Researcher: The target is a DUF3299 domain-containing protein from Bacteroidota.

Target sequence: MKQRALLFFTFLSTLGFAQERLTWNTFERLVFEEVYEPTTASWVQVPVWSDELRKWNGKRVKITGYVIALDAVSETYALSAFPFSSCFFCGAAGPESVLELDLKSSKVYLTDDVITFTGLLQLNEDPLKFPLTLKEASE

Starting nanobody sequence: QVQLQESGGGLVQPGGSLRLSCAASGSTSRIKIMGWYRQAPGKQRELVAAILSSGLTNYADSVKGRFTISRDNAKNTVYLQMNSLKPEDTAVYYCTARLGYFVSDYWGQGTQVTVSS

This is the structural model for those sequences.
């Protein structure tokens, strides 16, 4: 008499959120080239987006970094993989290590605040923009 | 285009002081970052100090407490006050300017600083 063990797999449905954890290592191999920009009469570092990196464009992501206050007048912020003393803006790290914060609401942050932001990742090709923008960014 | 002109270098005894100046001319209204690098003979060029338009400053560990970077945005001029100078500070000092965060740096011709008895 063979006992039929009906193994009921109870699927524990984990409700997946439509966001992915992004780390700075994702952009570790991002290539930049210099392009002449006539508007500024300057050479600009512009990203060369691979097909693999383009898959991130428009995704809702979560990323942790150091807040950098770039301009006191416009209250412009960036998020950096490194603290200000070791960051891209001081010439200590590459351009792939920062993104522009486009905040969902007006908030004040201090340079070197370590914060995890959620937002829509935008990969920019415009040489007058940051290569990476986190749109609608909030904590 | 931006041109950078350094001045204020020279020969000074250990423990002495110098003030470097760097005047930017040309299309200067968009300068976001100014800074100083130095290169000693046979060594790699290194960051000394940087200042953002926000007023944020950064210094190499070897110069903290001795050097002060400051900026006059109206004159598009950056200064490096160098106090308590050491023989190890002997180098060519280069001024830099960046017109946008991802724009390649503009470089001055450099000014020699020699700290020697």
């Amino acid at each position: 008499m063979k006992q039929r063990a009906l193994l009921f797999f109870t699927f524990l449905s984990t409700l997946g959120f439509a966001q992915e954890r992004l780390t700075w290592n994702t952009f570790e191999r991002l290539v930049f080239e210099e392009v002449y920009e006539p508007t500024t009469a300057s050479w600009v570092q512009v990203p060369v987006w691979s097909d693999e990196l383009r898959k991130w464009n428009g995704k809702r992501v979560k990323i942790t970094g150091y807040v950098i206050a770039l301009d006191a007048v416009s209250e412009t912020y960036a998020l950096s993989a490194f603290p200000f003393s070791s960051c891209f803006f001081c010439g200590a790290a590459g351009p792939e290590s920062v993104l522009e914060l486009d905040l969902k609401s007006s908030k004040v942050y201090l340079t070197d605040d370590v914060i995890t932001f959620t937002g829509l990742l935008q990969l920019n090709e415009d040489p007058l923009k940051f290569p990476l923008t986190l749109k609608e960014a909030s904590e | 285009q931006v041109q950078l002109q350094e001045s204020g270098g020279g020969l000074v005894q250990p423990g002495g002081s110098l003030r470097l100046s760097c005047a930017a001319s040309g299309s200067t209204s968009r300068i976001k970052i100014m800074g100083w690098y130095r290169q000693a003979p046979g060594k790699q060029r290194e960051l000394v100090a940087a200042i953002l338009s926000s007023g944020l400053t950064n210094y190499a560990d070897s110069v903290k407490g001795r050097f002060t970077i400051s900026r006059d945005n109206a004159k598009n001029t950056v200064y490096l006050q160098m106090n308590s100078l050491k023989p190890e500070d002997t180098a060519v000092y280069y001024c830099t300017a960046r017109l946008g965060y991802f724009v390649s740096d503009y470089w001055g011709q450099g000014t020699q600083v020699t700290v020697s008895s």

Modeller: All structures and binding effects here are predicted by computation, not measured in a laboratory.

Researcher: Numbering sequentially along each chain, what does Asn58Thr do in the binder's CDR2?

Modeller: Asn58 hydrogen-bonds to the backbone of target Ser85 and touches Ser85 and Cys90. The mutation leaves predicted stability about the same, so the parent stays. Threonine loses the bond but contacts target Phe84 and Cys90, possibly an even trade.

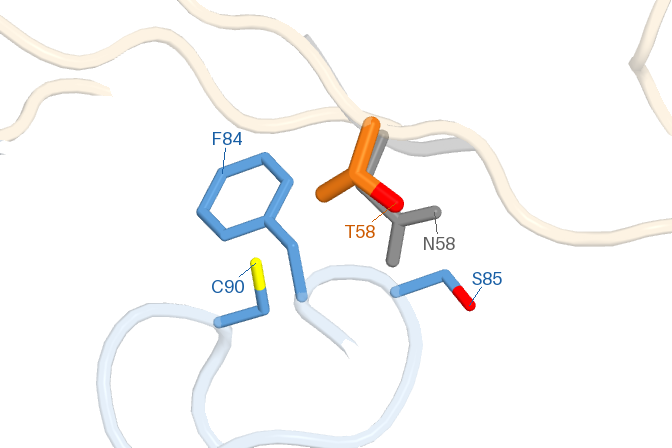
Asn58Thr beside target Phe84, Ser85 and Cys90, with the old side chain gray, the new one orange and target residues blue. The close-ups each come from a single predicted structure, whose polar contacts are dashed; the discussion ignores those that don't recur across predictions.

Researcher: What about Tyr101Asp in CDR3?

Modeller: Tyr101 rests against target Leu70, Phe89 and Phe130. This variant is expected to be a far weaker binder and is dropped. No reliable pose emerges, probably because a small, charged side chain suits that hydrophobic patch poorly.

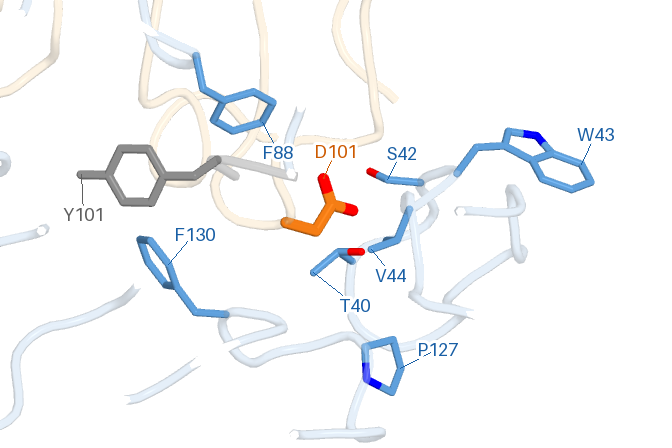
Tyr101Asp overlaid on the parent's pose, near target Trp43, Val44, Phe88 and Phe130.

Researcher: And Asn58Tyr together with Arg98Lys in CDR3?

Modeller: Asn58 contacts target Ser85 and Cys90, while Arg98 only grazes target Phe88. The pair is predicted to stabilize the complex, and this variant becomes the parent. Tyr58 spans target Phe84, Ser85 and Cys90, and Lys98 has no lasting contact. Binder Ser54 gains a backbone hydrogen bond with target Leu70, though some packing against target Phe89 disappears. The ring's broad surface may help, but this variant cannot separate the mutations.

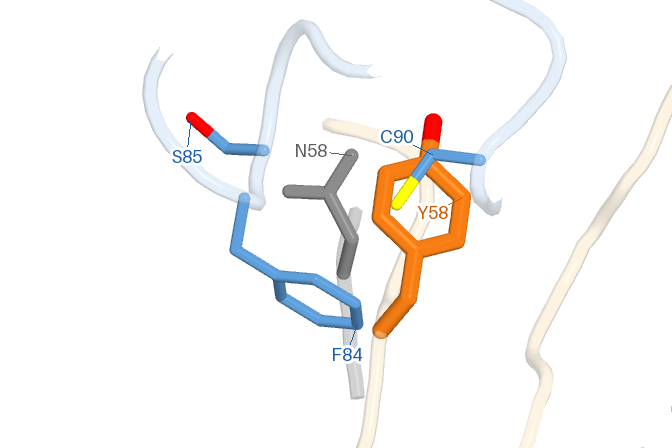
Asn58Tyr with target Phe84, Ser85 and Cys90.

Researcher: What happens with Tyr58Thr, keeping Lys98?

Modeller: Tyr58 covers target Phe84, Ser85 and Cys90. Replacing it is predicted to destabilize the complex, so tyrosine stays. Threonine reaches Phe84 and Cys90 but misses Ser85, and the comparison suggests that the larger ring itself contributes.

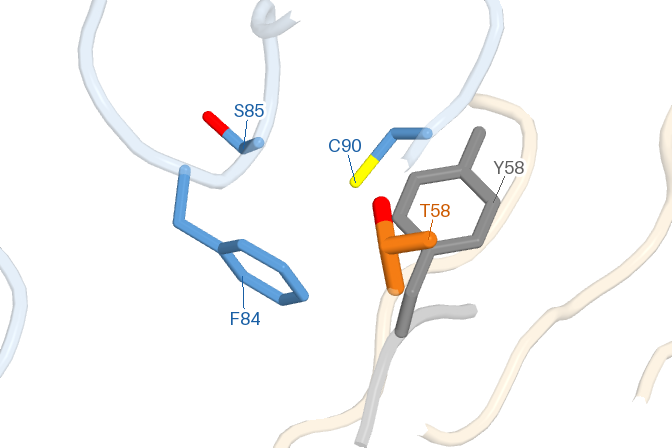
Tyr58Thr with target Phe84, Ser85 and Cys90.

Researcher: How about Leu56Gln in CDR2 plus Ser104Gly in CDR3?

Modeller: Leu56 lies against target Phe84 and Thr111, and Ser104 hydrogen-bonds to the backbone of target Trp43. A much weaker binder is expected, and neither mutation is kept. The variant cannot be placed with confidence. Glutamine may spoil hydrophobic packing and glycine may loosen the loop, but either could dominate.

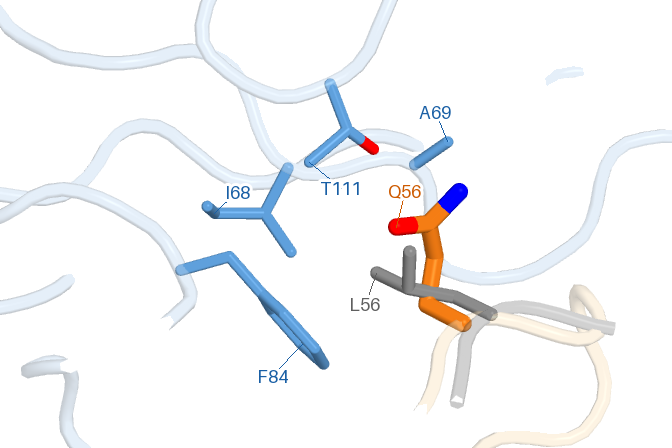
Leu56Gln near target Ile68, Ala69, Phe84 and Thr111.

Researcher: What does Gly55Glu do in CDR2?

Modeller: Gly55 has no consistent contact with the target. Predicted stability is essentially unchanged, and the parent stays. Glutamate finds no steady partner either, which probably explains the tolerance.

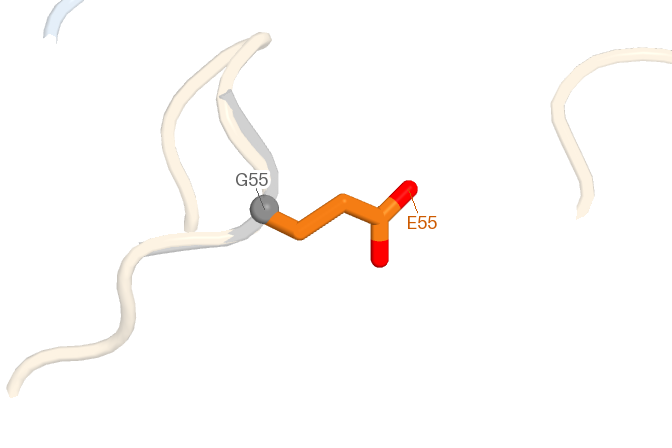
Gly55Glu, with no target residue close enough to draw.

Researcher: And Tyr58Arg?

Modeller: The tyrosine sits on target Phe84, Ser85 and Cys90. With arginine, the variant is expected to be a weaker binder and is set aside. It still touches Phe84 and Cys90 but loses Ser85, and binder Leu52 loses target Leu70. A flexible, charged chain seems a poor substitute for a flat ring here.

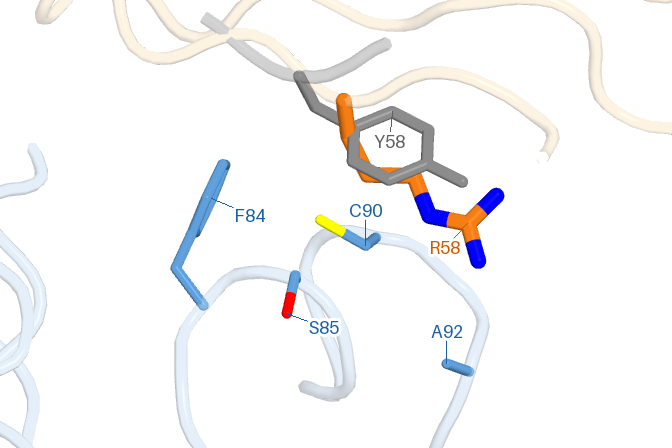
Tyr58Arg near target Phe84, Ser85, Cys90 and Ala92.

Researcher: What about Phe102Tyr in CDR3?

Modeller: Phe102 nestles among target Phe88, Pro95, Val98, Phe130 and Pro131, and its backbone bonds with that of target Gln45. The variant is expected to bind about as well, so phenylalanine stays. Tyrosine adds a hydrogen bond to Pro95's backbone and packing against target Phe32 and Gln45, but loses Val98. The cost of burying a hydroxyl may cancel the gains.

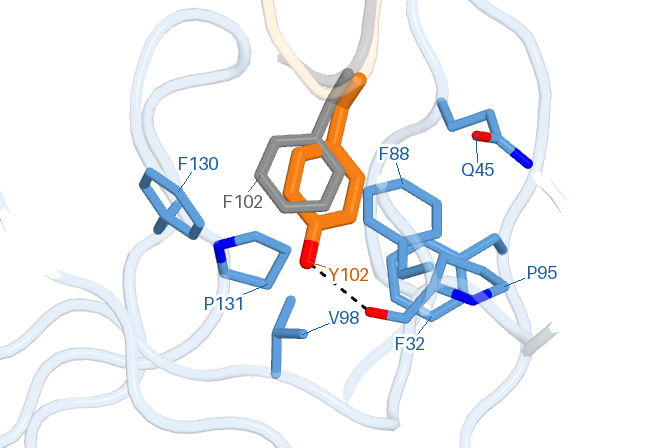
Phe102Tyr among target Phe32, Gln45, Phe88, Pro95, Val98, Phe130 and Pro131.

Researcher: How does Ser54Asp fare in CDR2?

Modeller: Ser54 fits against target Ala69, Leu70 and Asp71, hydrogen-bonding to the backbones of the first two. The mutation is predicted to destabilize the complex severely and is discarded. There is no dependable pose. Aspartate's side chain cannot donate a hydrogen bond as serine's does, and Asp71 probably repels it.

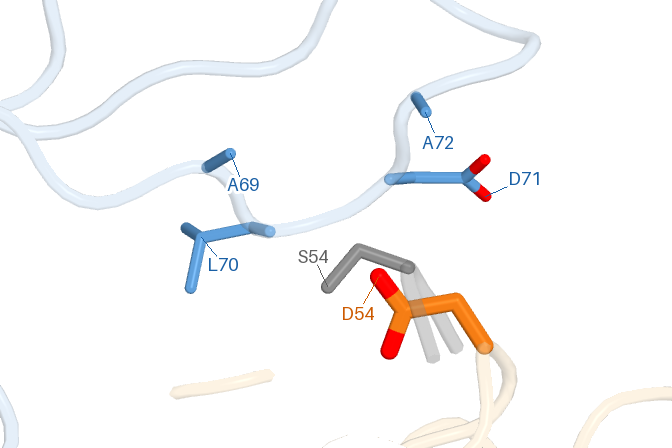
Ser54Asp beside target Ala69, Leu70, Asp71 and Ala72.

Researcher: And Leu56Ile?

Modeller: Leu56 contacts target Phe84 and Thr111. Its isomer is expected to make a far weaker binder, so leucine remains. Isoleucine keeps both partners and adds target Ala69, so the contacts do not explain the loss. Branching nearer the backbone might strain the fit.

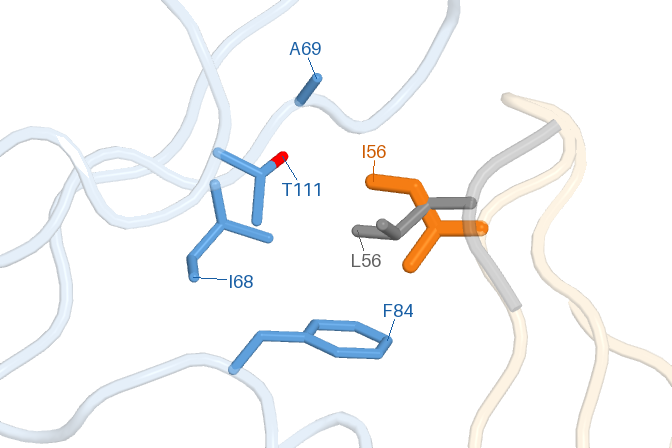
Leu56Ile near target Ile68, Ala69, Phe84 and Thr111.

Researcher: What does Ser53Asn do in CDR2?

Modeller: Ser53 only brushes target Leu70 and Asp71. This mutation is predicted to stabilize the complex and joins the parent. Asparagine packs against Asp71 and hydrogen-bonds to it, probably because its longer side chain brings a donor within reach.

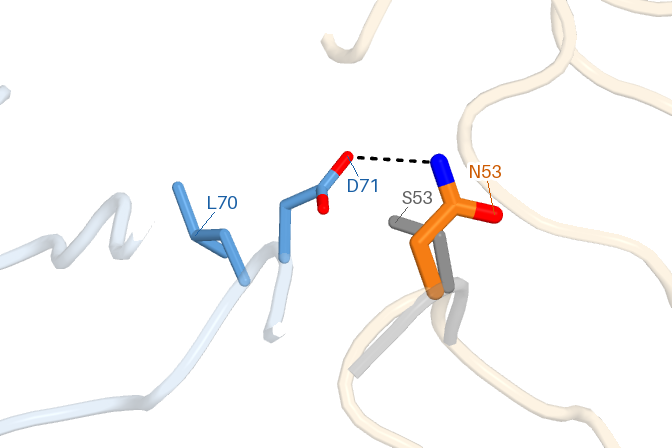
Ser53Asn beside target Leu70 and Asp71.

Researcher: What about Leu56His with Tyr58Pro?

Modeller: In this parent, Leu56 touches target Phe84 and Thr111, and Tyr58 touches target Phe84 and Cys90. Together the mutations are predicted to destabilize the complex greatly, and both are dropped. Histidine trades Phe84 for target Leu110, while proline keeps only Phe84. Disrupted packing or proline's backbone constraint could be responsible, and neither mutation can be singled out.

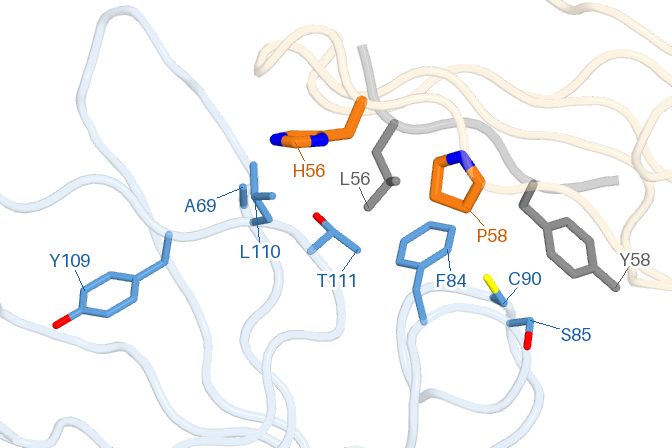
Leu56His and Tyr58Pro near target Phe84, Cys90, Leu110 and Thr111.

Researcher: And Asn53Arg?

Modeller: Asn53 hydrogen-bonds to target Asp71. A comparable binder is expected, so asparagine stays. Arginine forms a salt bridge with Asp71, but the cost of desolvating and ordering its long chain may offset any advantage.

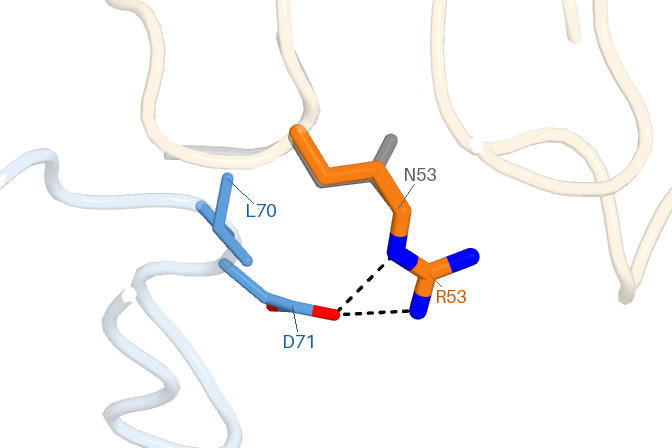
Asn53Arg beside target Leu70 and Asp71.

Researcher: How does Val103Ala fare in CDR3?

Modeller: Val103 leans on target Val44. The variant is expected to be a stronger binder and becomes the parent. Alanine merely skims target Ser42, Trp43 and Val44, so the contacts offer no clear explanation. Perhaps a smaller residue lets the neighboring backbone settle against that strand.

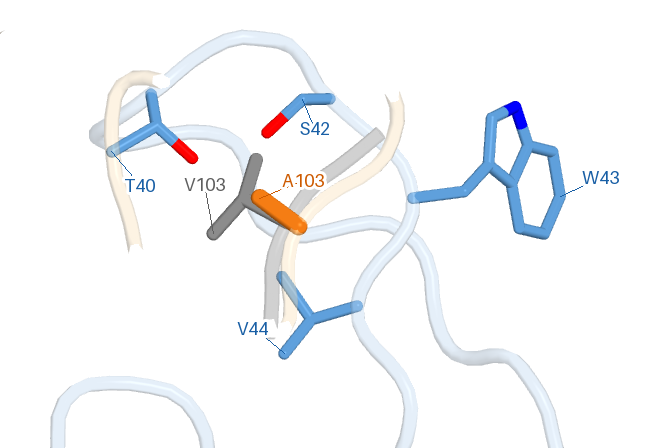
Val103Ala near target Thr40, Ser42, Trp43 and Val44.

Researcher: What happens with Asn53Asp?

Modeller: Asn53 touches and hydrogen-bonds to target Asp71. The swap is predicted to destabilize the complex and is not kept. Aspartate loses Asp71 and only grazes target Leu70, consistent with repulsion between two negative charges.

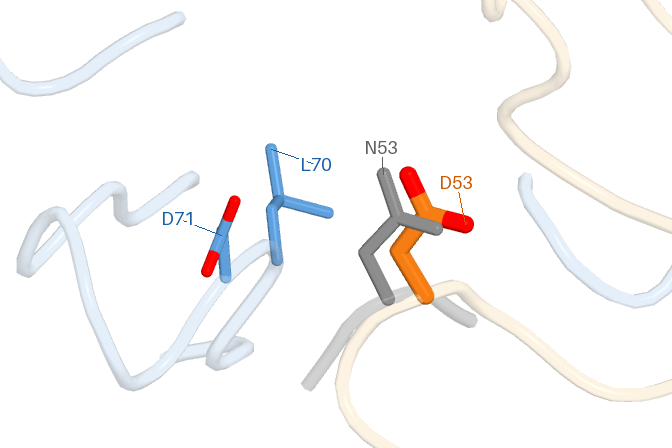
Asn53Asp beside target Leu70 and Asp71.

Researcher: And Tyr58Phe?

Modeller: Tyr58 rests on target Phe84 and Cys90. Predicted stability hardly moves, and the parent stays. Phenylalanine keeps both contacts, suggesting that the ring matters more than the hydroxyl.

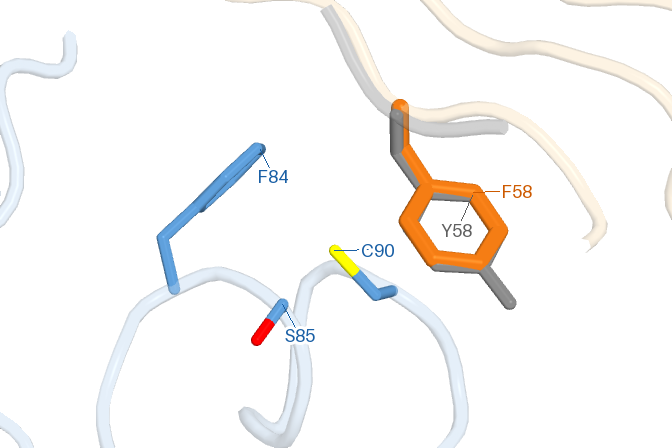
Tyr58Phe with target Phe84, Ser85 and Cys90.

Researcher: Which design comes out best overall?

Modeller: The one carrying Ser53Asn, Asn58Tyr, Arg98Lys and Val103Ala. It is expected to be a much stronger binder than the starting nanobody, and its interface is modelled with confidence.

Final sequence: QVQLQESGGGLVQPGGSLRLSCAASGSTSRIKIMGWYRQAPGKQRELVAAILNSGLTYYADSVKGRFTISRDNAKNTVYLQMNSLKPEDTAVYYCTAKLGYFASDYWGQGTQVTVSS

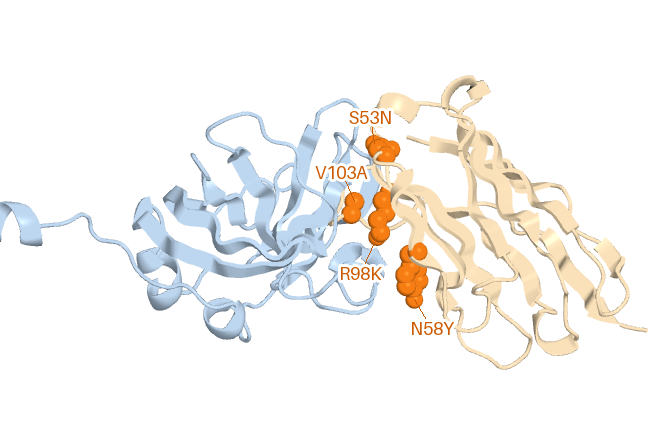
The whole final complex, with the target pale blue, the binder pale orange and side chains that differ from the start as orange spheres.

Researcher: What does this target want from a binder?

Modeller: In CDR2, the predictions favor a hydrogen-bond donor at 53 that reaches target Asp71, serine at 54 against the target's backbone, and leucine at 56 with an aromatic ring at 58 around target Phe84. In CDR3, they favor aromatics at 101 and 102 on the hydrophobic surface around target Phe130, and a small residue at 103. The modelled backbones of binder residues 102 and 104 pair with target Gln45 and Trp43.

The predictions argue against aspartate at binder positions 53, 54 or 101, threonine or arginine in place of the ring at 58, and even a change as conservative as isoleucine at 56.